# Side-chain swaps in a minibinder against the gamma subunit of dissimilatory sulfite reductase

A cysteine one residue from the end of the target chain was the most distinctive feature of this binding site. The target was the gamma subunit of bacterial dissimilatory sulfite reductase, and the site combined its cysteine-bearing tail with helices displaying hydrophobic and basic side chains.

Target sequence: MPTFEVHGKCYAVDEDGFLEEPTLWNEDVAKDFAESEAIADLSPDHWKVINYIRNYYLQFGIAPMIRKVCKETGFKLNEIYKLFPSGPAKGACKLAGLPKPTGCV

The binder was a 72-residue miniprotein that met this surface mainly through its N-terminal loop, helix 1 and helix 3.

Starting binder sequence: SPKYDYDDRTEELIFKAADIVAEAVKKGLSDRQLIRLVRRFARRQGASEKDVEIIIAIAVEFFRFFRDAQND

The two are predicted to dock like this:
């Protein structure tokens, strides 16, 4: 089982670094995973995106479409790339503790 | 990943290219097949050659990510 170790904590992750057990997610998990994405601090703008994605996932069981993330958060796609260099799928969804998204673009 | 510099028009093309990506994943297309489709689409929409390359780069990023997910 792959693991991600940070600050003396150990998280079970899939082969792409997504949290294996999404129900264990909390804000501290997001902060820890941000280091794997070279994001030093999660700003209010980061949290706006992360929280939108997380709440959508909790409600619908899937990741939101990238177009919908941009529309509902008010961020342009290029602003999402500035906040999450790995992009909305690999970056933002991972920090939101989603399982690796499928069919979501 | 490097940040991309493009306007709202090109962003809309990227979102439309994402629909092409979703279909390409379902059909099991190769990288080259995807790139050809996206380039043709972007050129038909009148994008500059600079923006065509940006649209392709982002489309390939999504394609490879979601193709790997579908193969699991």

All structures and binding effects described here were predicted by computation, and none was measured in a laboratory. Each variant was made from, and compared with, the current lead, meaning the best design up to that point.

## Helix 1 and helix 3 near target I66, R67 and the tail

The swap E12->R, in binder helix 1, left predicted binding essentially unchanged. E12 had formed a salt bridge with target R67, whereas the arginine found no lasting partner. Since even a charge reversal was tolerated, that bridge probably contributed little. The starting design remained the current lead.

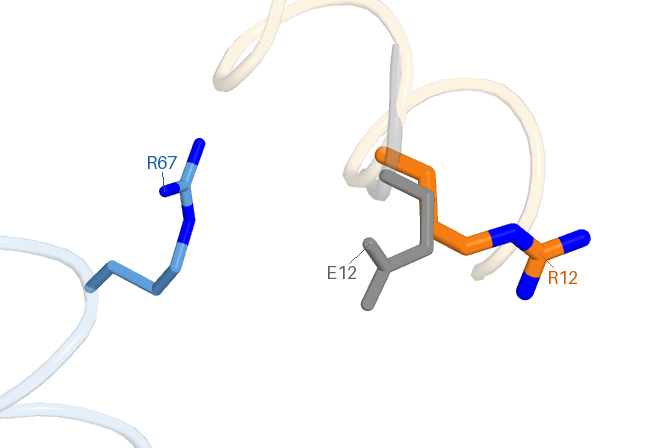
Binder swap E12->R beside target R67, with the old side chain in gray, the new one in orange and the target residue in blue. These views use one predicted model apiece and draw its polar contacts as dashes; the discussion ignores those that don't recur across predictions.

The variant carrying F62->K, in helix 3, ranked about level with the current lead and was set aside. The phenylalanine had rested against target I66 and V105, which the lysine only grazed. Binder I58 meanwhile came into contact with target Y81, which may have offset the lost hydrophobic packing.

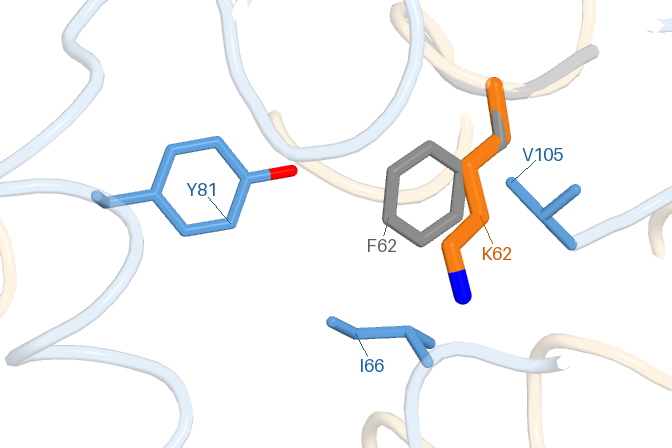
Binder swap F62->K with target I66, Y81 and V105.

Near the end of helix 3, Q70->L made no appreciable difference to predicted affinity and was not kept. Neither side chain held a stable contact with the target, so the added hydrophobic surface apparently had nothing to bury itself against.

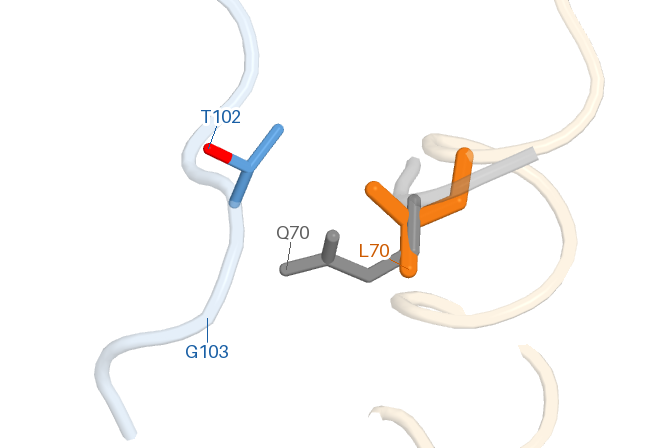
Binder swap Q70->L with target T102 and G103.

With F66->D, also in helix 3, predicted binding was about the same. The ring had lain against P101, C104 and V105 in the target's tail. The binder now shifted, and the aspartate touched target M65 and hydrogen-bonded to the backbone of target I66.

Other contacts rearranged too. Binder D19 replaced E12 as the partner of target R67, binder E11 bonded to the backbone of target N78, and binder F62 reached target L77. Packing was lost between binder F15 and target C70, and between binder E61 and target Y81. The tie may therefore reflect an alternative fit more than indifference to the ring. F66 was retained.

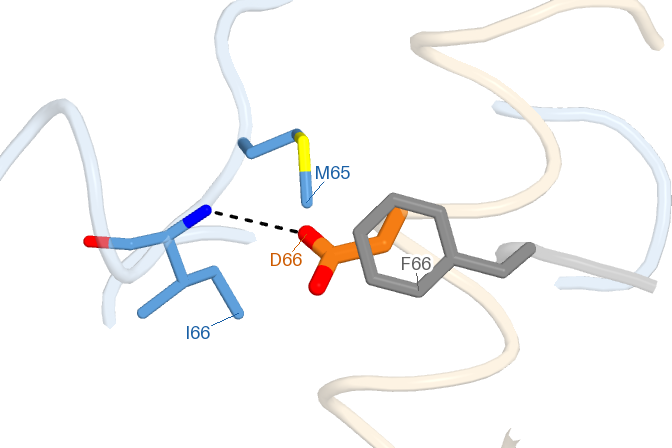
Binder swap F66->D with target M65 and I66, the old binder superimposed on the new pose.

## The target segment from K76 to Y81

In helix 1, E11->Q increased predicted affinity, and this variant became the current lead. Like the glutamate, the glutamine lay against target K76 and L77 and hydrogen-bonded to the L77 backbone, so the contacts did not explain the gain. One possibility is that a neutral amide costs less than a carboxylate to withdraw from water beside a leucine.

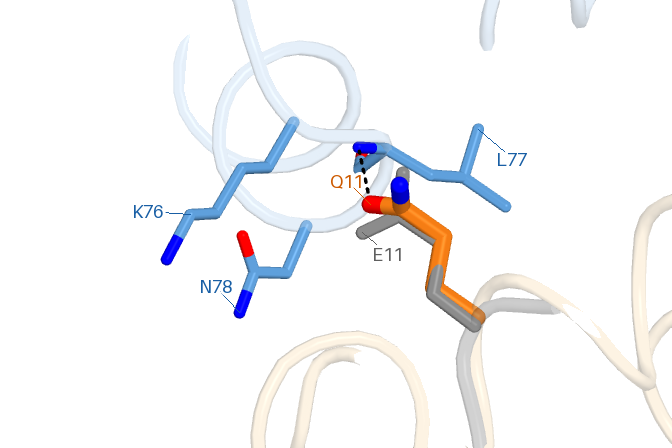
Binder swap E11->Q with target K76, L77 and N78.

The swap Y6->I, in the N-terminal loop, was computed to be neutral and was not carried forward. The tyrosine had touched target N78 and hydrogen-bonded to its backbone, while the isoleucine nestled against target L77, N78 and Y81 in a shifted pose. Binder F15 and D19 gained polar links to target R67, but binder K3 and E61 stopped packing against target Y81, and binder Y4 left target K82. These changes appeared to cancel.

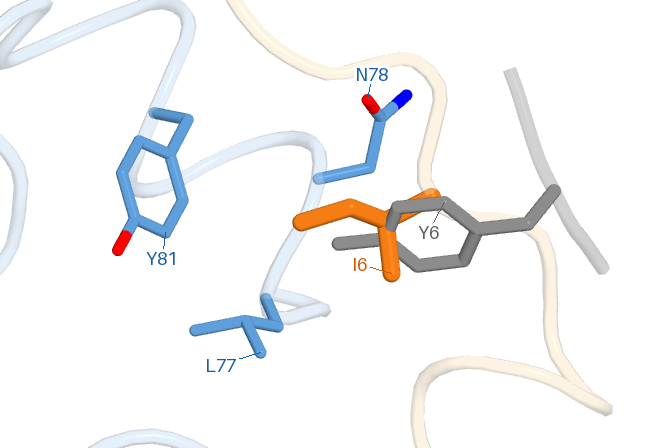
Binder swap Y6->I with target L77, N78 and Y81.

## The target's tail and the surface around R67

Predicted binding was unchanged by F66->W in helix 3, so the phenylalanine stayed. It had covered target P101, T102, C104 and V105. The tryptophan lay over G103, C104 and V105 instead and hydrogen-bonded to the G103 backbone. Elsewhere, binder F15 and D19 gained polar links to target R67, while binder D72 lost both an attraction to target K100 and a repulsion from target D16. The larger ring seemed to exchange one adequate fit for another.

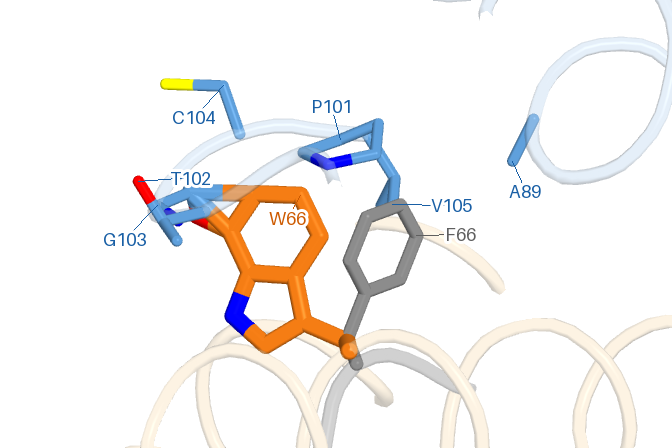
Binder swap F66->W with target A89, P101, T102, G103, C104 and V105.

The helix 1 variant F15->M came out behind in the prediction and was dropped. The phenylalanine had pressed against target I66, R67 and C70. Methionine kept R67 and C70 and reached L77, but gave up I66, and binder F62 separated from target P88. New links to target R67, from the backbone of M15 and from binder D19, did not make up the difference. A broad, rigid ring probably filled this helical surface better than a slender, flexible chain.

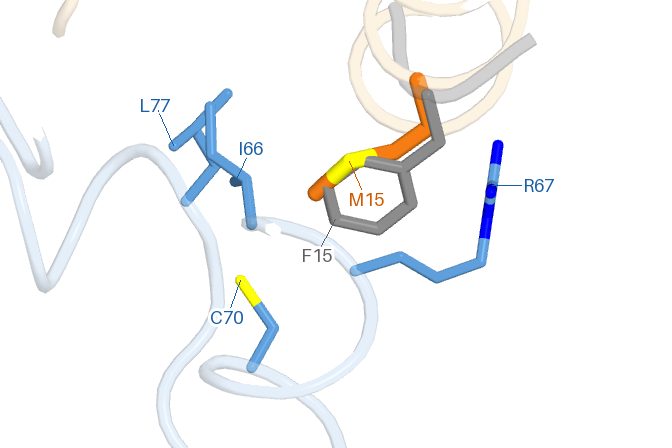
Binder swap F15->M with target I66, R67, C70 and L77.

At the binder's C-terminus, D72->N ranked about the same as the current lead and was not adopted. The aspartate had sat near the like charges of target E15 and D16 while pairing with target K100, and the asparagine only brushed D16 and K100. Removing the charge presumably relieved a repulsion at the price of an attraction. Binder K3 and Y4 also lost contact with target Y81 and K82, respectively.

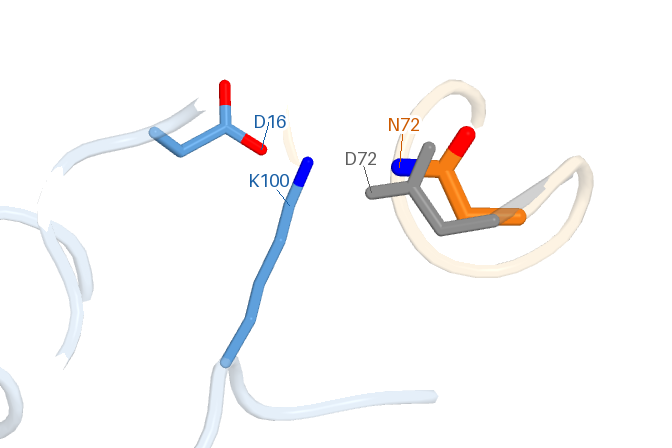
Binder swap D72->N with target D16 and K100.

The swap A18->L, in helix 1, was computed to be favorable and joined Q11 in the current lead. Both side chains touched V105, the target's terminal residue, but leucine plausibly buried more nonpolar surface. Target R67 also gained a hydrogen bond from the backbone of binder F15 and a salt bridge with binder D19. Those links had already appeared in variants that ranked no better, so they were unlikely to be the whole explanation.

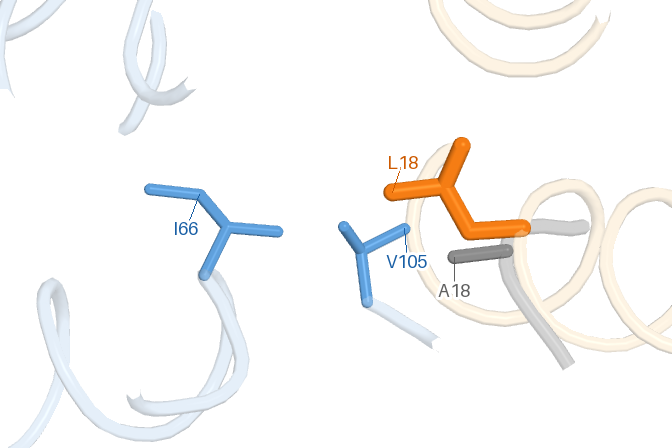
Binder swap A18->L with target I66 and V105.

One position along, D19->W left predicted affinity where it was, and the aspartate was retained. The tryptophan merely skimmed target M65, and target R67 lost both its salt bridge and its bond to the binder F15 backbone. As with position 12, an acidic partner for R67 appeared dispensable.

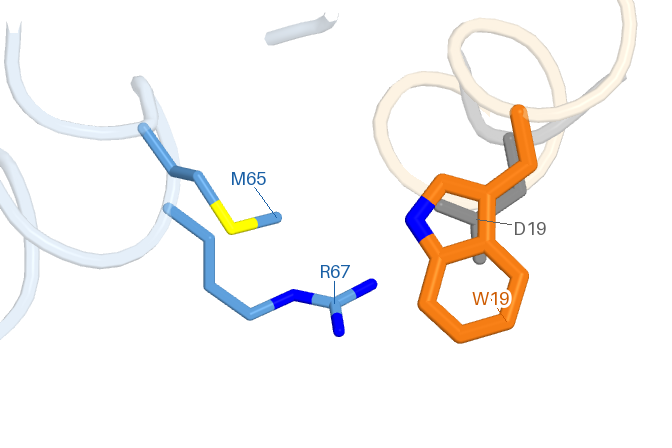
Binder swap D19->W with target M65 and R67.

## Target Y81 and the margins of the interface

In helix 3, E61->Y reduced predicted binding and was not kept. The glutamate had lain against target Y81 and hydrogen-bonded to it. The tyrosine instead contacted target S86, G87, P88 and K90, bonding to the backbones of S86 and K90. These broader contacts were apparently worth less than the pairing of a carboxylate with the Y81 hydroxyl.

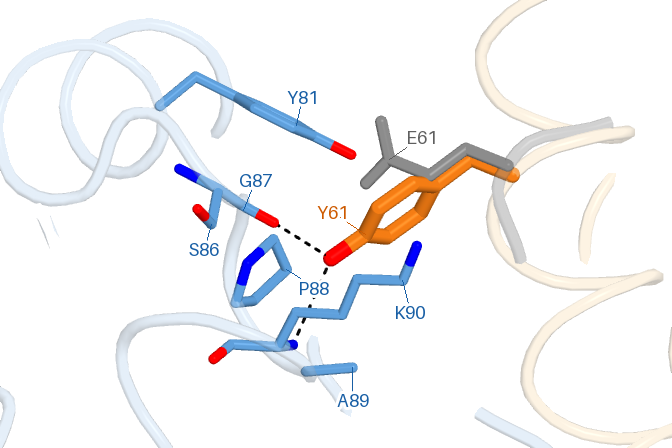
Binder swap E61->Y with target Y81, S86, G87, P88, A89 and K90.

The N-terminal loop variant K3->D came out even in the prediction, leaving the current lead in place. The lysine had leaned on target Y81, whereas the shorter aspartate made no persistent contact. This loop contact therefore seemed to carry little weight.

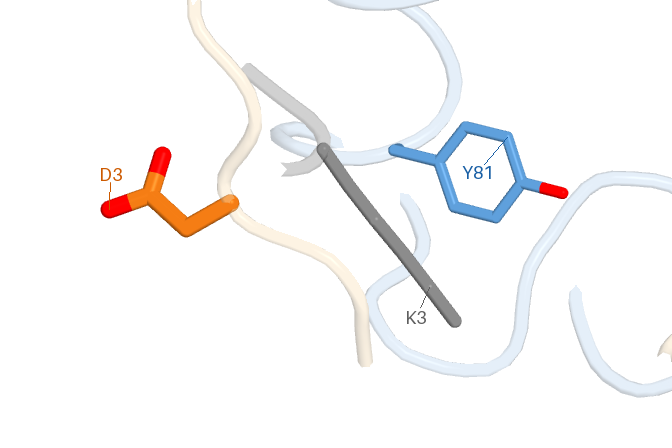
Binder swap K3->D with target Y81.

With V25->L, in helix 1, predicted binding was improved, and the variant became the current lead. Neither residue engaged the target steadily, so the contacts offered no explanation. Leucine favors helices more than the beta-branched valine does, and it may have stabilized the binder's own fold.

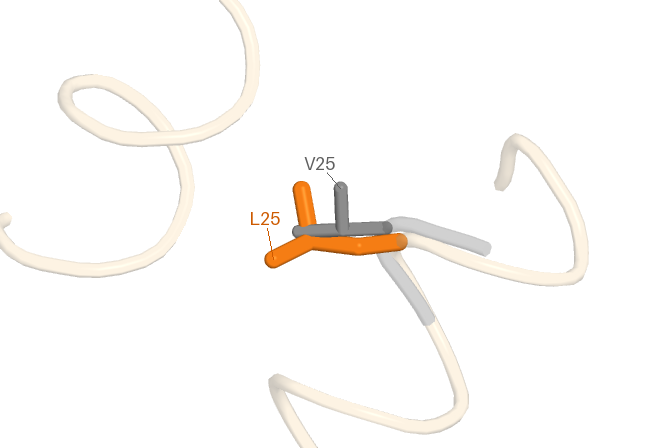
Binder swap V25->L, with no target residue near enough to be drawn.

Predicted affinity decreased with E61->D in helix 3, and the glutamate stayed. Aspartate kept the negative charge but lost the hydrogen bond and packing with target Y81, finding no other stable partner. It is one methylene shorter, which suggested that reach mattered and charge alone was insufficient.

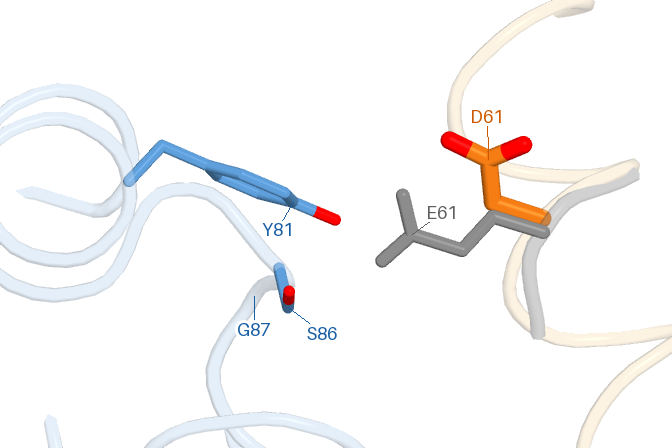
Binder swap E61->D with target Y81, S86 and G87.

At the same position, E61->F ranked worse than the current lead and was discarded. The ring, unable to reproduce the hydrogen bond to target Y81, settled against target K90. Binder K3 gained a bond to the backbone of target P85 and binder F15 touched target I66, but these did not compensate. Tyrosine, aspartate and phenylalanine had all given up the Y81 interaction, making its loss the likeliest shared cause.

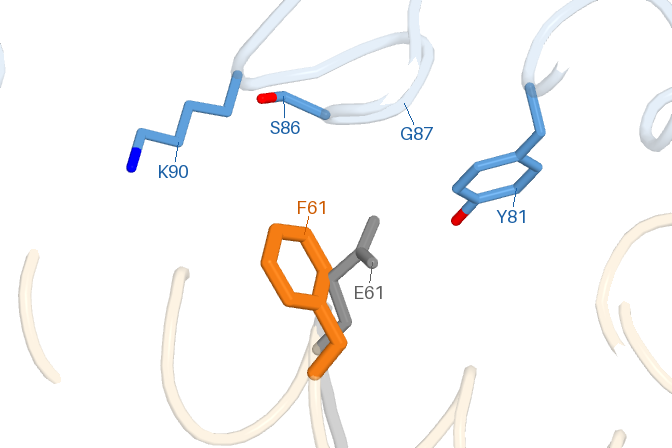
Binder swap E61->F with target Y81, S86, G87 and K90.

## The interface as a whole

The best design overall carried E11->Q, A18->L and V25->L. It ranked far better than the starting design, and its interface was predicted with confidence.

Final binder sequence: SPKYDYDDRTQELIFKALDIVAEALKKGLSDRQLIRLVRRFARRQGASEKDVEIIIAIAVEFFRFFRDAQND

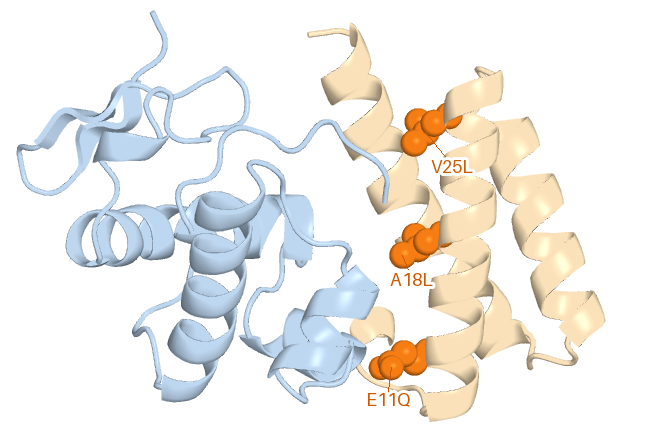
The whole final complex, with the target in pale blue, the binder in pale orange and the side chains that differ from the start as orange spheres.

On binder helix 1, the predictions favored glutamine over glutamate at position 11, against target K76 and L77, and phenylalanine over methionine at position 15, against target R67 and C70. They also favored leucine at positions 18 and 25. Both leucines may have acted partly through the binder's fold, since L25 had no stable target contact and the contact of L18 with target V105 was not evident in the final model.

On helix 3, they favored a glutamate at position 61, long enough to hydrogen-bond to target Y81. Binder F62, F65 and F66 formed an aromatic face against the target's tail and neighboring residues, although positions 62 and 66 tolerated the swaps tried and F65 was never varied. Charge changes at binder positions 3, 12, 19 and 72 made little predicted difference. What the predictions counted against was replacing the ring at position 15 with a flexible chain, or exchanging the glutamate at position 61 for a shorter acid or an aromatic residue, even when the replacement made new contacts.